# Walking a nanobody across the face of a CBM11 domain

## The target and the starting design

The target is a CBM11 domain-containing protein from the Cyanobacteriota/Melainabacteria group; CBM11 domains belong to the carbohydrate-binding modules. The binder is a nanobody, a single antibody domain that meets its target mainly through three loops, CDR1, CDR2 and CDR3. Residues in both chains are numbered sequentially along the sequences shown here.

Target sequence: MKSADGWMKDGNPEQYEIGIDDSTVHNASPSLAIRFNSDDEPAGFAAAFQNLEARKFLDKRLRMTAFVKTEQVDGAGLWMRVDGPNEDQPLAFDNMFTRQIKNTTDWKRYEVVLDIPARATGISYGALLNGKGQVWVADFNFEEVGNDVATTVKKPRKTATRSA

Starting nanobody sequence: QVQLVESGGGLVQAGGSLRLSCTASGRLFGIVYMAWFRQAPGKEREFLATVNWVDDSTYYMDSVKGRFTISRDKGKNTVYLQMDSLKPEDTAVYYCTAAKLTPYNPDYWGQGTQVTVSS

All three loops of the starting design touched the target. In CDR1, binder G30 paired backbone to backbone with target D88, while binder Y33 packed against target F93 and hydrogen-bonded to target N95. In CDR2, binder V54 rested on target P90 and A92, and binder T50 and Y59 reached target F97. CDR3 went deepest: binder L101 sat among target F45, W79, F93 and L128, with binder P103 and Y104 against F97 and binder N105 beside G44, F45 and N130. The target surface is therefore mixed, with a greasy, aromatic center and charged residues such as D10, R81, D83, E87 and D88 around it.

Each variant below is compared with the parent, meaning the best design so far. The structures are models, and whether a change helped or hurt binding was likewise computed, never tested by experiment.

## Y33->V with S57->T

This variant carried two changes, Y33->V in CDR1 and S57->T in CDR2. Its predicted affinity was lower than the parent's, so neither change was kept. Binder Y33 had packed on target F93 and hydrogen-bonded to N95; V33 held no lasting contact with the target. Binder S57 had only grazed target K154, whereas T57 packed on T98. The loss of the tyrosine's contacts may explain the drop, but with two changes made together, neither can be singled out.

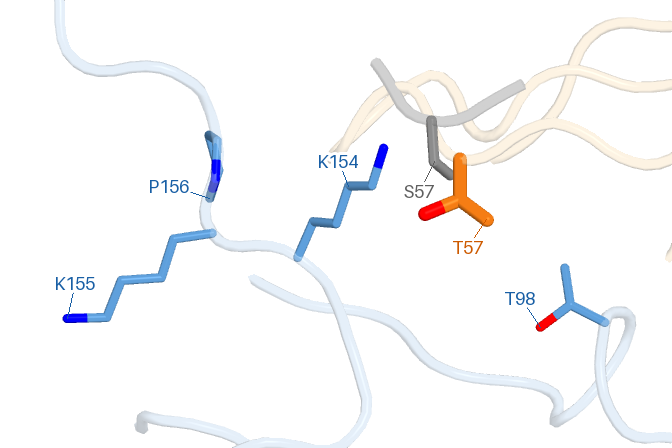
Close-up of S57->T, with the old side chain in gray, the new one in orange and target residues T98, K154, K155 and P156 in blue. The close-ups each come from a single predicted structure, whose polar contacts are dashed; the text follows the consensus of the predictions, so the two can differ.

## P103->Y

Here the proline at position 103 of CDR3 became tyrosine. The variant scored far below the parent, which stayed unchanged. Binder P103 had packed on target F97. For Y103 the model gave no placement that could be trusted, so its contacts cannot be read. The much larger side chain may be hard to accommodate here, but that is only a guess from size.

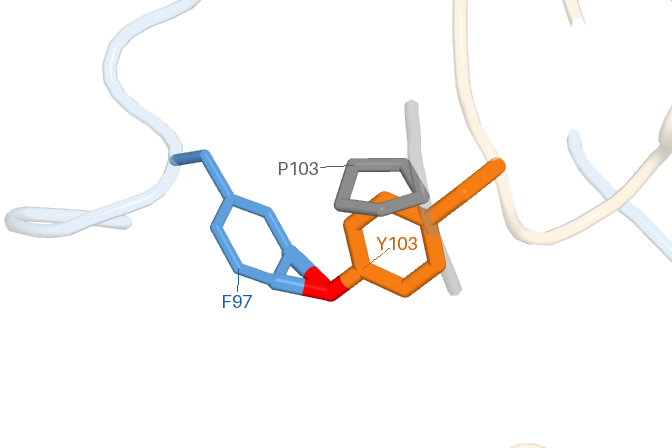
Close-up of P103->Y beside target residue F97.

## K100->R

This change, also in CDR3, swapped one positively charged side chain for another. Predicted binding was stronger, and R100 became part of the parent. Binder K100 had made only slight contact with target R81 and F93, while R100 formed a salt bridge with target D10. The likely reason is that opposite charges now met, where the lysine had left D10 unpaired.

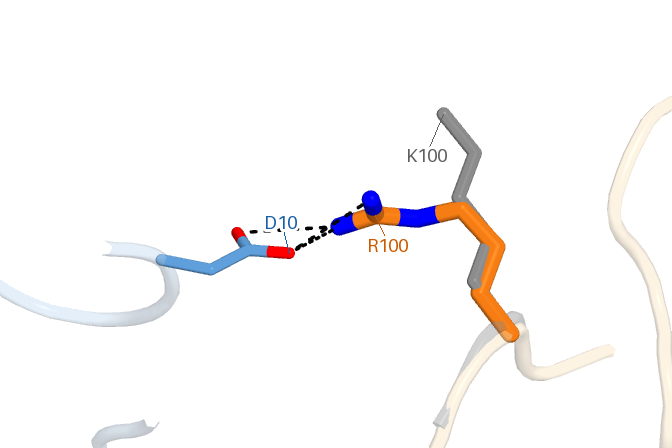
Close-up of K100->R beside target residue D10.

## G30->T

At position 30 in CDR1, glycine was replaced by threonine. Computed binding went down, and the parent kept its glycine. The backbone of binder G30 had hydrogen-bonded to target R81 and to the backbone of target D88; T30 kept the first bond and lost the second. Nearby, binder R27 also lost its salt bridge with D88. Weaker engagement of this acidic residue probably accounts for the result.

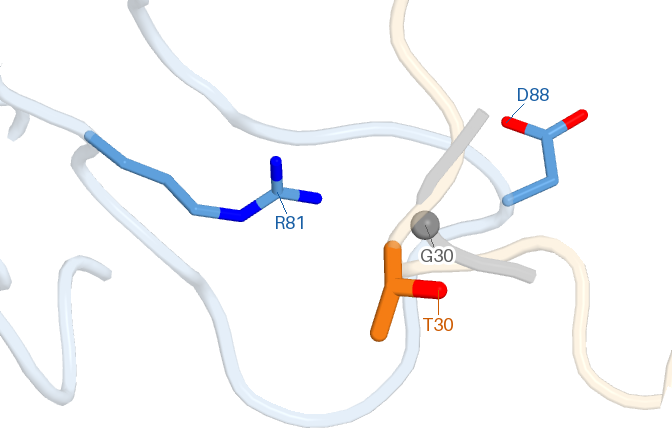
Close-up of G30->T beside target residues R81 and D88.

## D55->Y

Next, the aspartate at position 55 of CDR2 became tyrosine. The variant scored about level with the parent and was not carried forward. Binder D55 had lightly brushed target V153, K154, P156 and R157. Y55 packed on V153 and P156, and its side chain hydrogen-bonded to the backbone of target F93. On paper that is a richer set of contacts, and nothing in them explains why the prediction failed to improve.

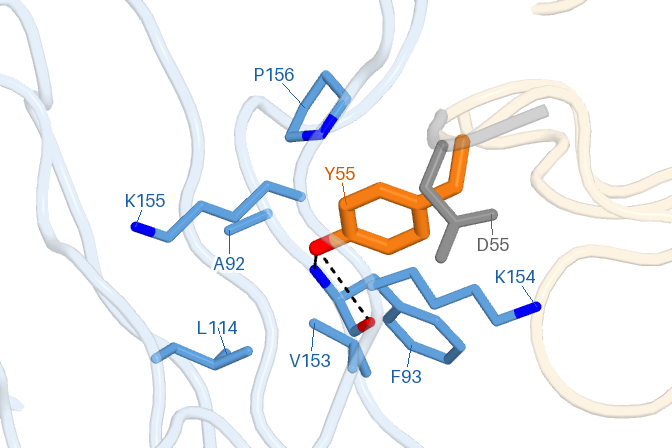
Close-up of D55->Y beside target residues A92, F93, L114, V153, K154, K155 and P156.

## L28->F

This change put a phenylalanine in place of the leucine at position 28, in CDR1. Predicted affinity was essentially unchanged, and the parent stayed as it was. The backbone of binder L28 had hydrogen-bonded to target Q89. F28 gave up that bond and packed on target D88 instead, while neighboring F29 of the binder packed on E87. One plausible reading is that the new contacts roughly paid for the lost one.

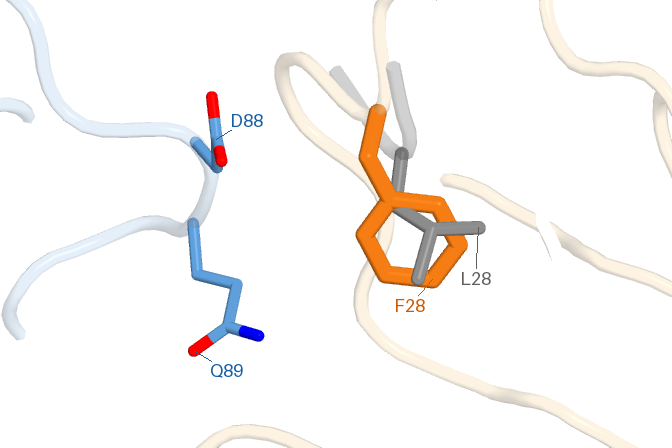
Close-up of L28->F beside target residues D88 and Q89.

## N105->H

Position 105, near the end of CDR3, went from asparagine to histidine. This variant scored above the parent, and H105 was carried forward. In the parent, N105 packed on target G44 and F45 and hydrogen-bonded to N130. H105 kept the packing but exchanged the N130 bond for one from its side chain to the backbone of G44. Histidine is both polar and aromatic, which may suit a spot offering a backbone partner next to a phenylalanine.

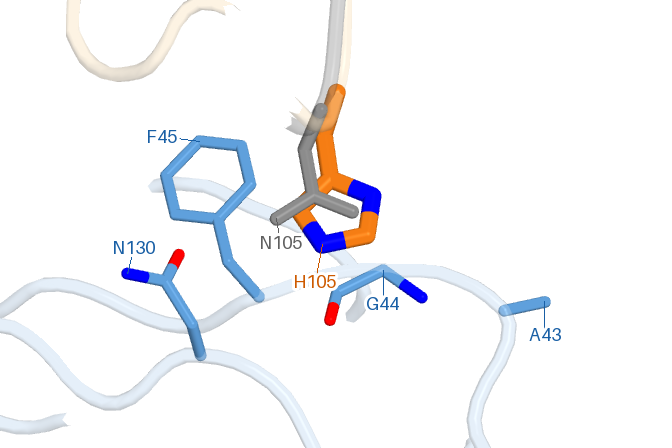
Close-up of N105->H beside target residues A43, G44, F45 and N130.

## V54->F

In CDR2, the valine at position 54 was enlarged to phenylalanine. Predicted binding was much weaker, and the valine stayed. Binder V54 had packed on target P90; F54 packed on L91 instead, and the backbone bond from binder L28 to target Q89 disappeared. Both side chains are greasy, so size is the likelier culprit: the ring may be too big for the valine's place.

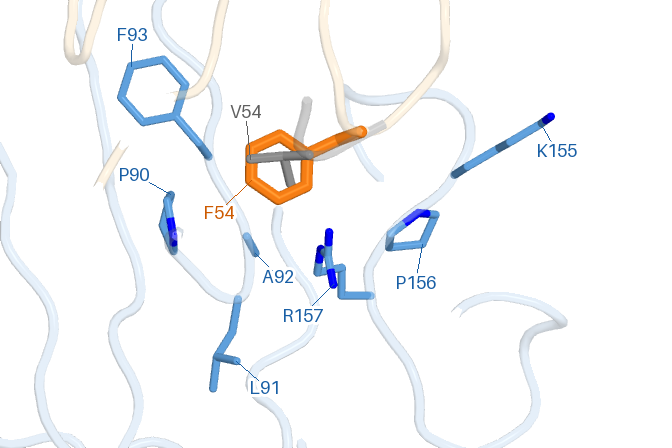
Close-up of V54->F beside target residues P90, L91, A92, F93, K155, P156 and R157.

## Y33->L

This time position 33 in CDR1 changed alone, from tyrosine to leucine. Computed binding went down sharply, leaving the parent as it was. Binder Y33 packed on target F93 and hydrogen-bonded to N95, while L33 only skimmed those two residues. Leucine is greasy but has neither an aromatic ring nor a polar group, and the absence of both probably matters here. New contacts elsewhere, including a hydrogen bond from binder W53 to target Q89, did not make up for it.

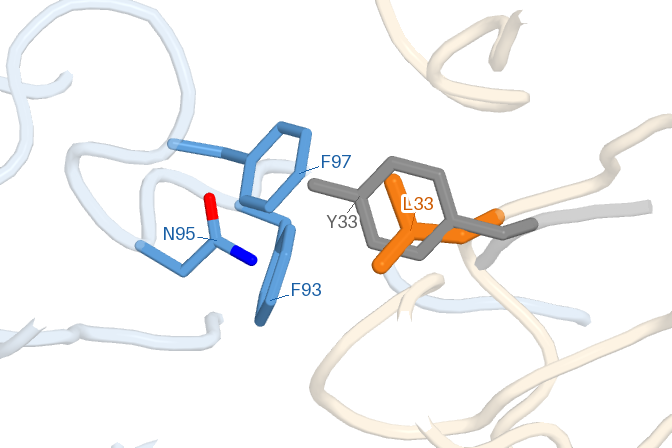
Close-up of Y33->L beside target residues F93, N95 and F97.

## Y33->E

The same tyrosine was next replaced by glutamate, which is polar and negatively charged. Predicted affinity was again lower, though the drop was not as large as with leucine, and Y33 remained in the parent. E33 made only a passing contact with target N95 and none with F93. Losing the aromatic ring is the simplest explanation, since a charged side chain is a poor substitute for one against a phenylalanine.

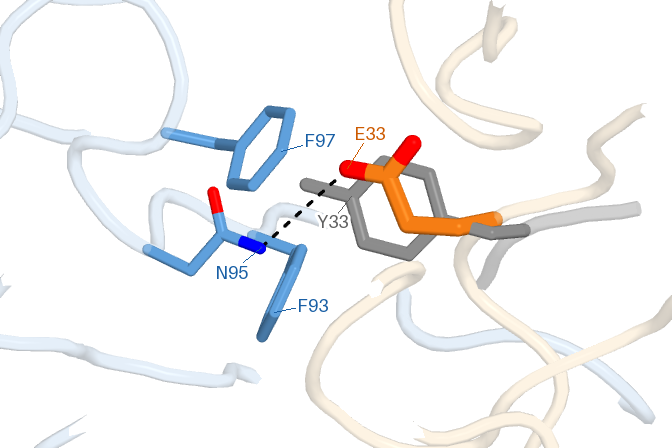
Close-up of Y33->E beside target residues F93, N95 and F97.

## T102->R

In the middle of CDR3, threonine 102 became arginine. The variant came out about even with the parent and was not adopted. Binder T102 packed on target F45; R102 did so too, and added packing and a hydrogen bond to N130. Meanwhile, binder H105 lost its bond to the backbone of target G44, and the backbone bonds from binder L28 and G30 went as well. Gains and losses may simply have offset each other.

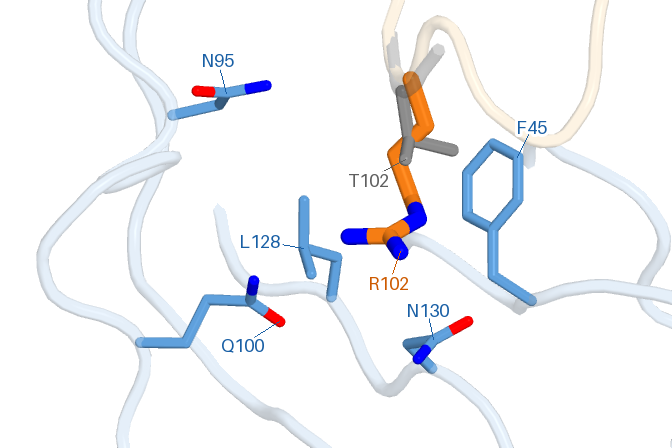
Close-up of T102->R beside target residues F45, N95, Q100, L128 and N130.

## D56->L

Here a charged residue of CDR2, D56, was replaced by greasy leucine. Predicted binding hardly moved, and the parent kept D56. The aspartate had formed a salt bridge with target R157, which L56 barely met. Removing opposite charges would normally be expected to cost something, so this salt bridge may contribute little in the model.

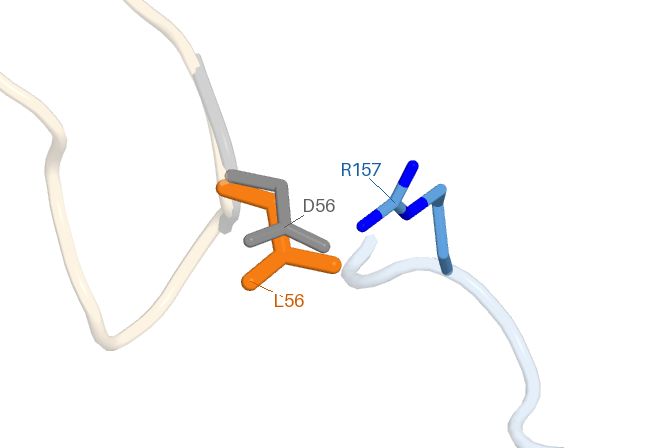
Close-up of D56->L beside target residue R157.

## Y104->A

This change cut the tyrosine at position 104 of CDR3 back to alanine. The score was about the same as the parent's, and the parent was left alone. Binder Y104 had packed on target F97, while A104 held no lasting contact with the target. Binder F47, a framework residue, packed on F97 in this variant, which may have covered for the missing ring.

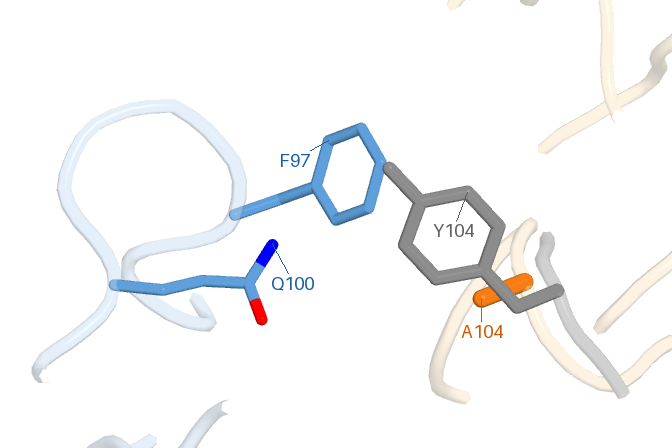
Close-up of Y104->A beside target residues F97 and Q100.

## L101->D

At the heart of CDR3, leucine 101 was exchanged for aspartate. The variant scored far below the parent and was dropped. Binder L101 packed on target D10, F45, W79 and F93. D101 kept its backbone bond to target N95 but packed only on F45, and its negative charge lay close to that of D10. A charged group in a greasy setting, near a like charge, is a likely reason for so large a fall.

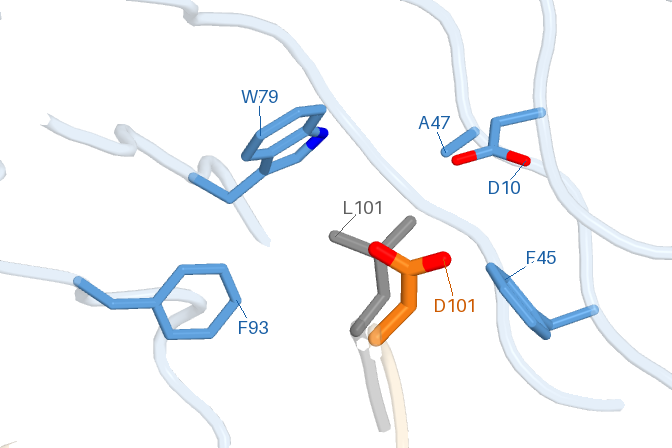
Close-up of L101->D beside target residues D10, F45, A47, W79 and F93.

## G30->D with Y33->Q

Two CDR1 changes were made together here, G30->D and Y33->Q. Predicted affinity was lower, and the parent kept both original residues. D30 lost the backbone bond to target D88 and only brushed R81. Q33 retained a hydrogen bond to target N95 but no longer packed on F93. Either loss could have contributed, and this variant cannot separate them.

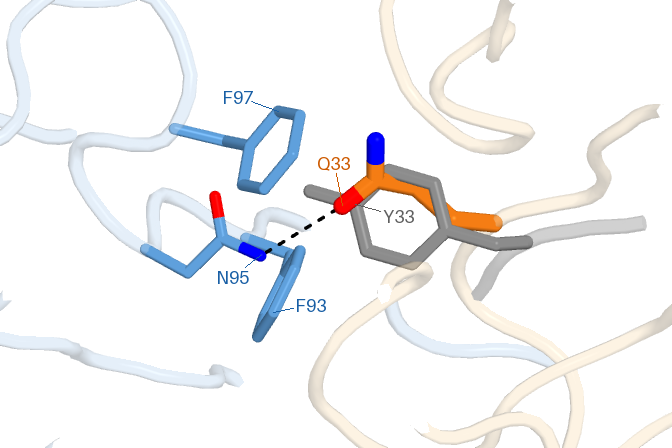
Close-up of Y33->Q beside target residues F93, N95 and F97.

## G30->R

Position 30 came up once more, now with glycine changed to arginine alone. Predicted binding was stronger, and R30 joined the parent. Its backbone kept the bond to the backbone of target D88, while its side chain formed a salt bridge with target D83 and packed on R81. Closeness to R81, another positive charge, looks unfavorable, but the pairing with D83 probably outweighs it.

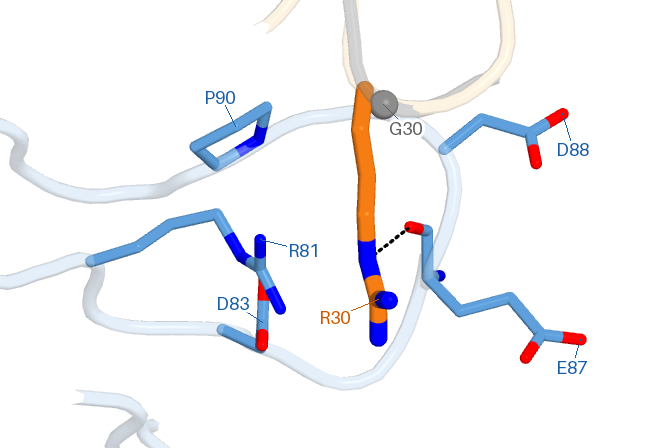
Close-up of G30->R beside target residues R81, D83, E87, D88 and P90.

## W53->L with Y104->L

This variant combined W53->L in CDR2 with Y104->L in CDR3. It scored above the parent, and both changes were carried forward. In the parent, binder W53 had no lasting contact with the target, and L53 had none either. Binder L104 packed on target F97, as Y104 had, while binder T50 lost its own contact there. These contacts do not explain the gain, and the credit cannot be divided between the two leucines.

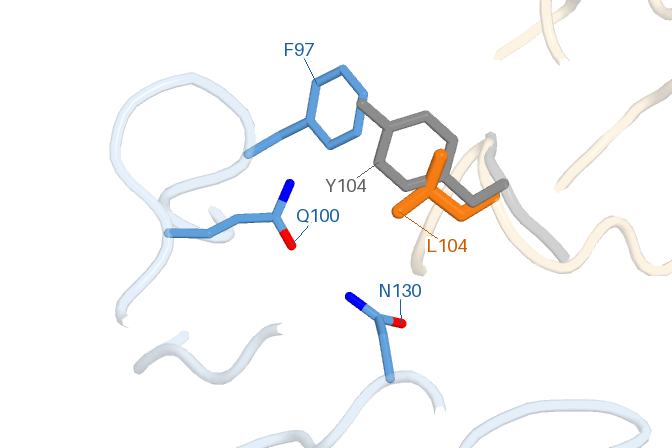
Close-up of Y104->L beside target residues F97, Q100 and N130.

## The final design

The last parent is the best design overall. It differs from the start by G30->R, W53->L, K100->R, Y104->L and N105->H, and its predicted affinity is far higher than the starting design's. The model places its interface with confidence.

Final nanobody sequence: QVQLVESGGGLVQAGGSLRLSCTASGRLFRIVYMAWFRQAPGKEREFLATVNLVDDSTYYMDSVKGRFTISRDKGKNTVYLQMDSLKPEDTAVYYCTAARLTPLHPDYWGQGTQVTVSS

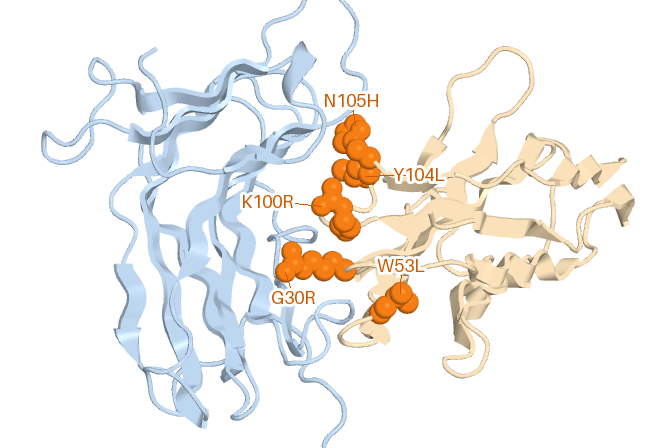
The whole final complex, with the target in pale blue, the binder in pale orange and the side chains that differ from the start shown as orange spheres.

## What this target wants from a binder

The predictions favor a greasy, aromatic core with well-placed charges around it. At the core, binder position 101 should stay leucine, among target F45, W79 and F93; aspartate there was strongly disfavored. Position 33 calls for tyrosine, which offers target F93 a ring and N95 a hydrogen bond. Leucine and glutamate each scored lower alone, as did valine and glutamine in paired changes, so neither grease nor polarity alone seems to be enough.

Around the core, the predictions favor arginine at position 100, facing target D10, and at position 30, facing D83 while the backbone holds D88. Threonine at position 30 scored lower, as did aspartate in a pair. Histidine is preferred at position 105, beside target G44 and F45.

Size matters too. Position 54 favors compact valine over phenylalanine, and position 103 favors proline over tyrosine, though the cause there is unclear. Leucine at 53 and 104 is supported only as a pair; alanine at 104 made little difference. Positions 28, 55, 56 and 102 tolerated the single changes tried without clear gain. The main things to avoid are a negative charge near D10, the loss of the tyrosine at 33, and extra bulk at positions 54 and 103.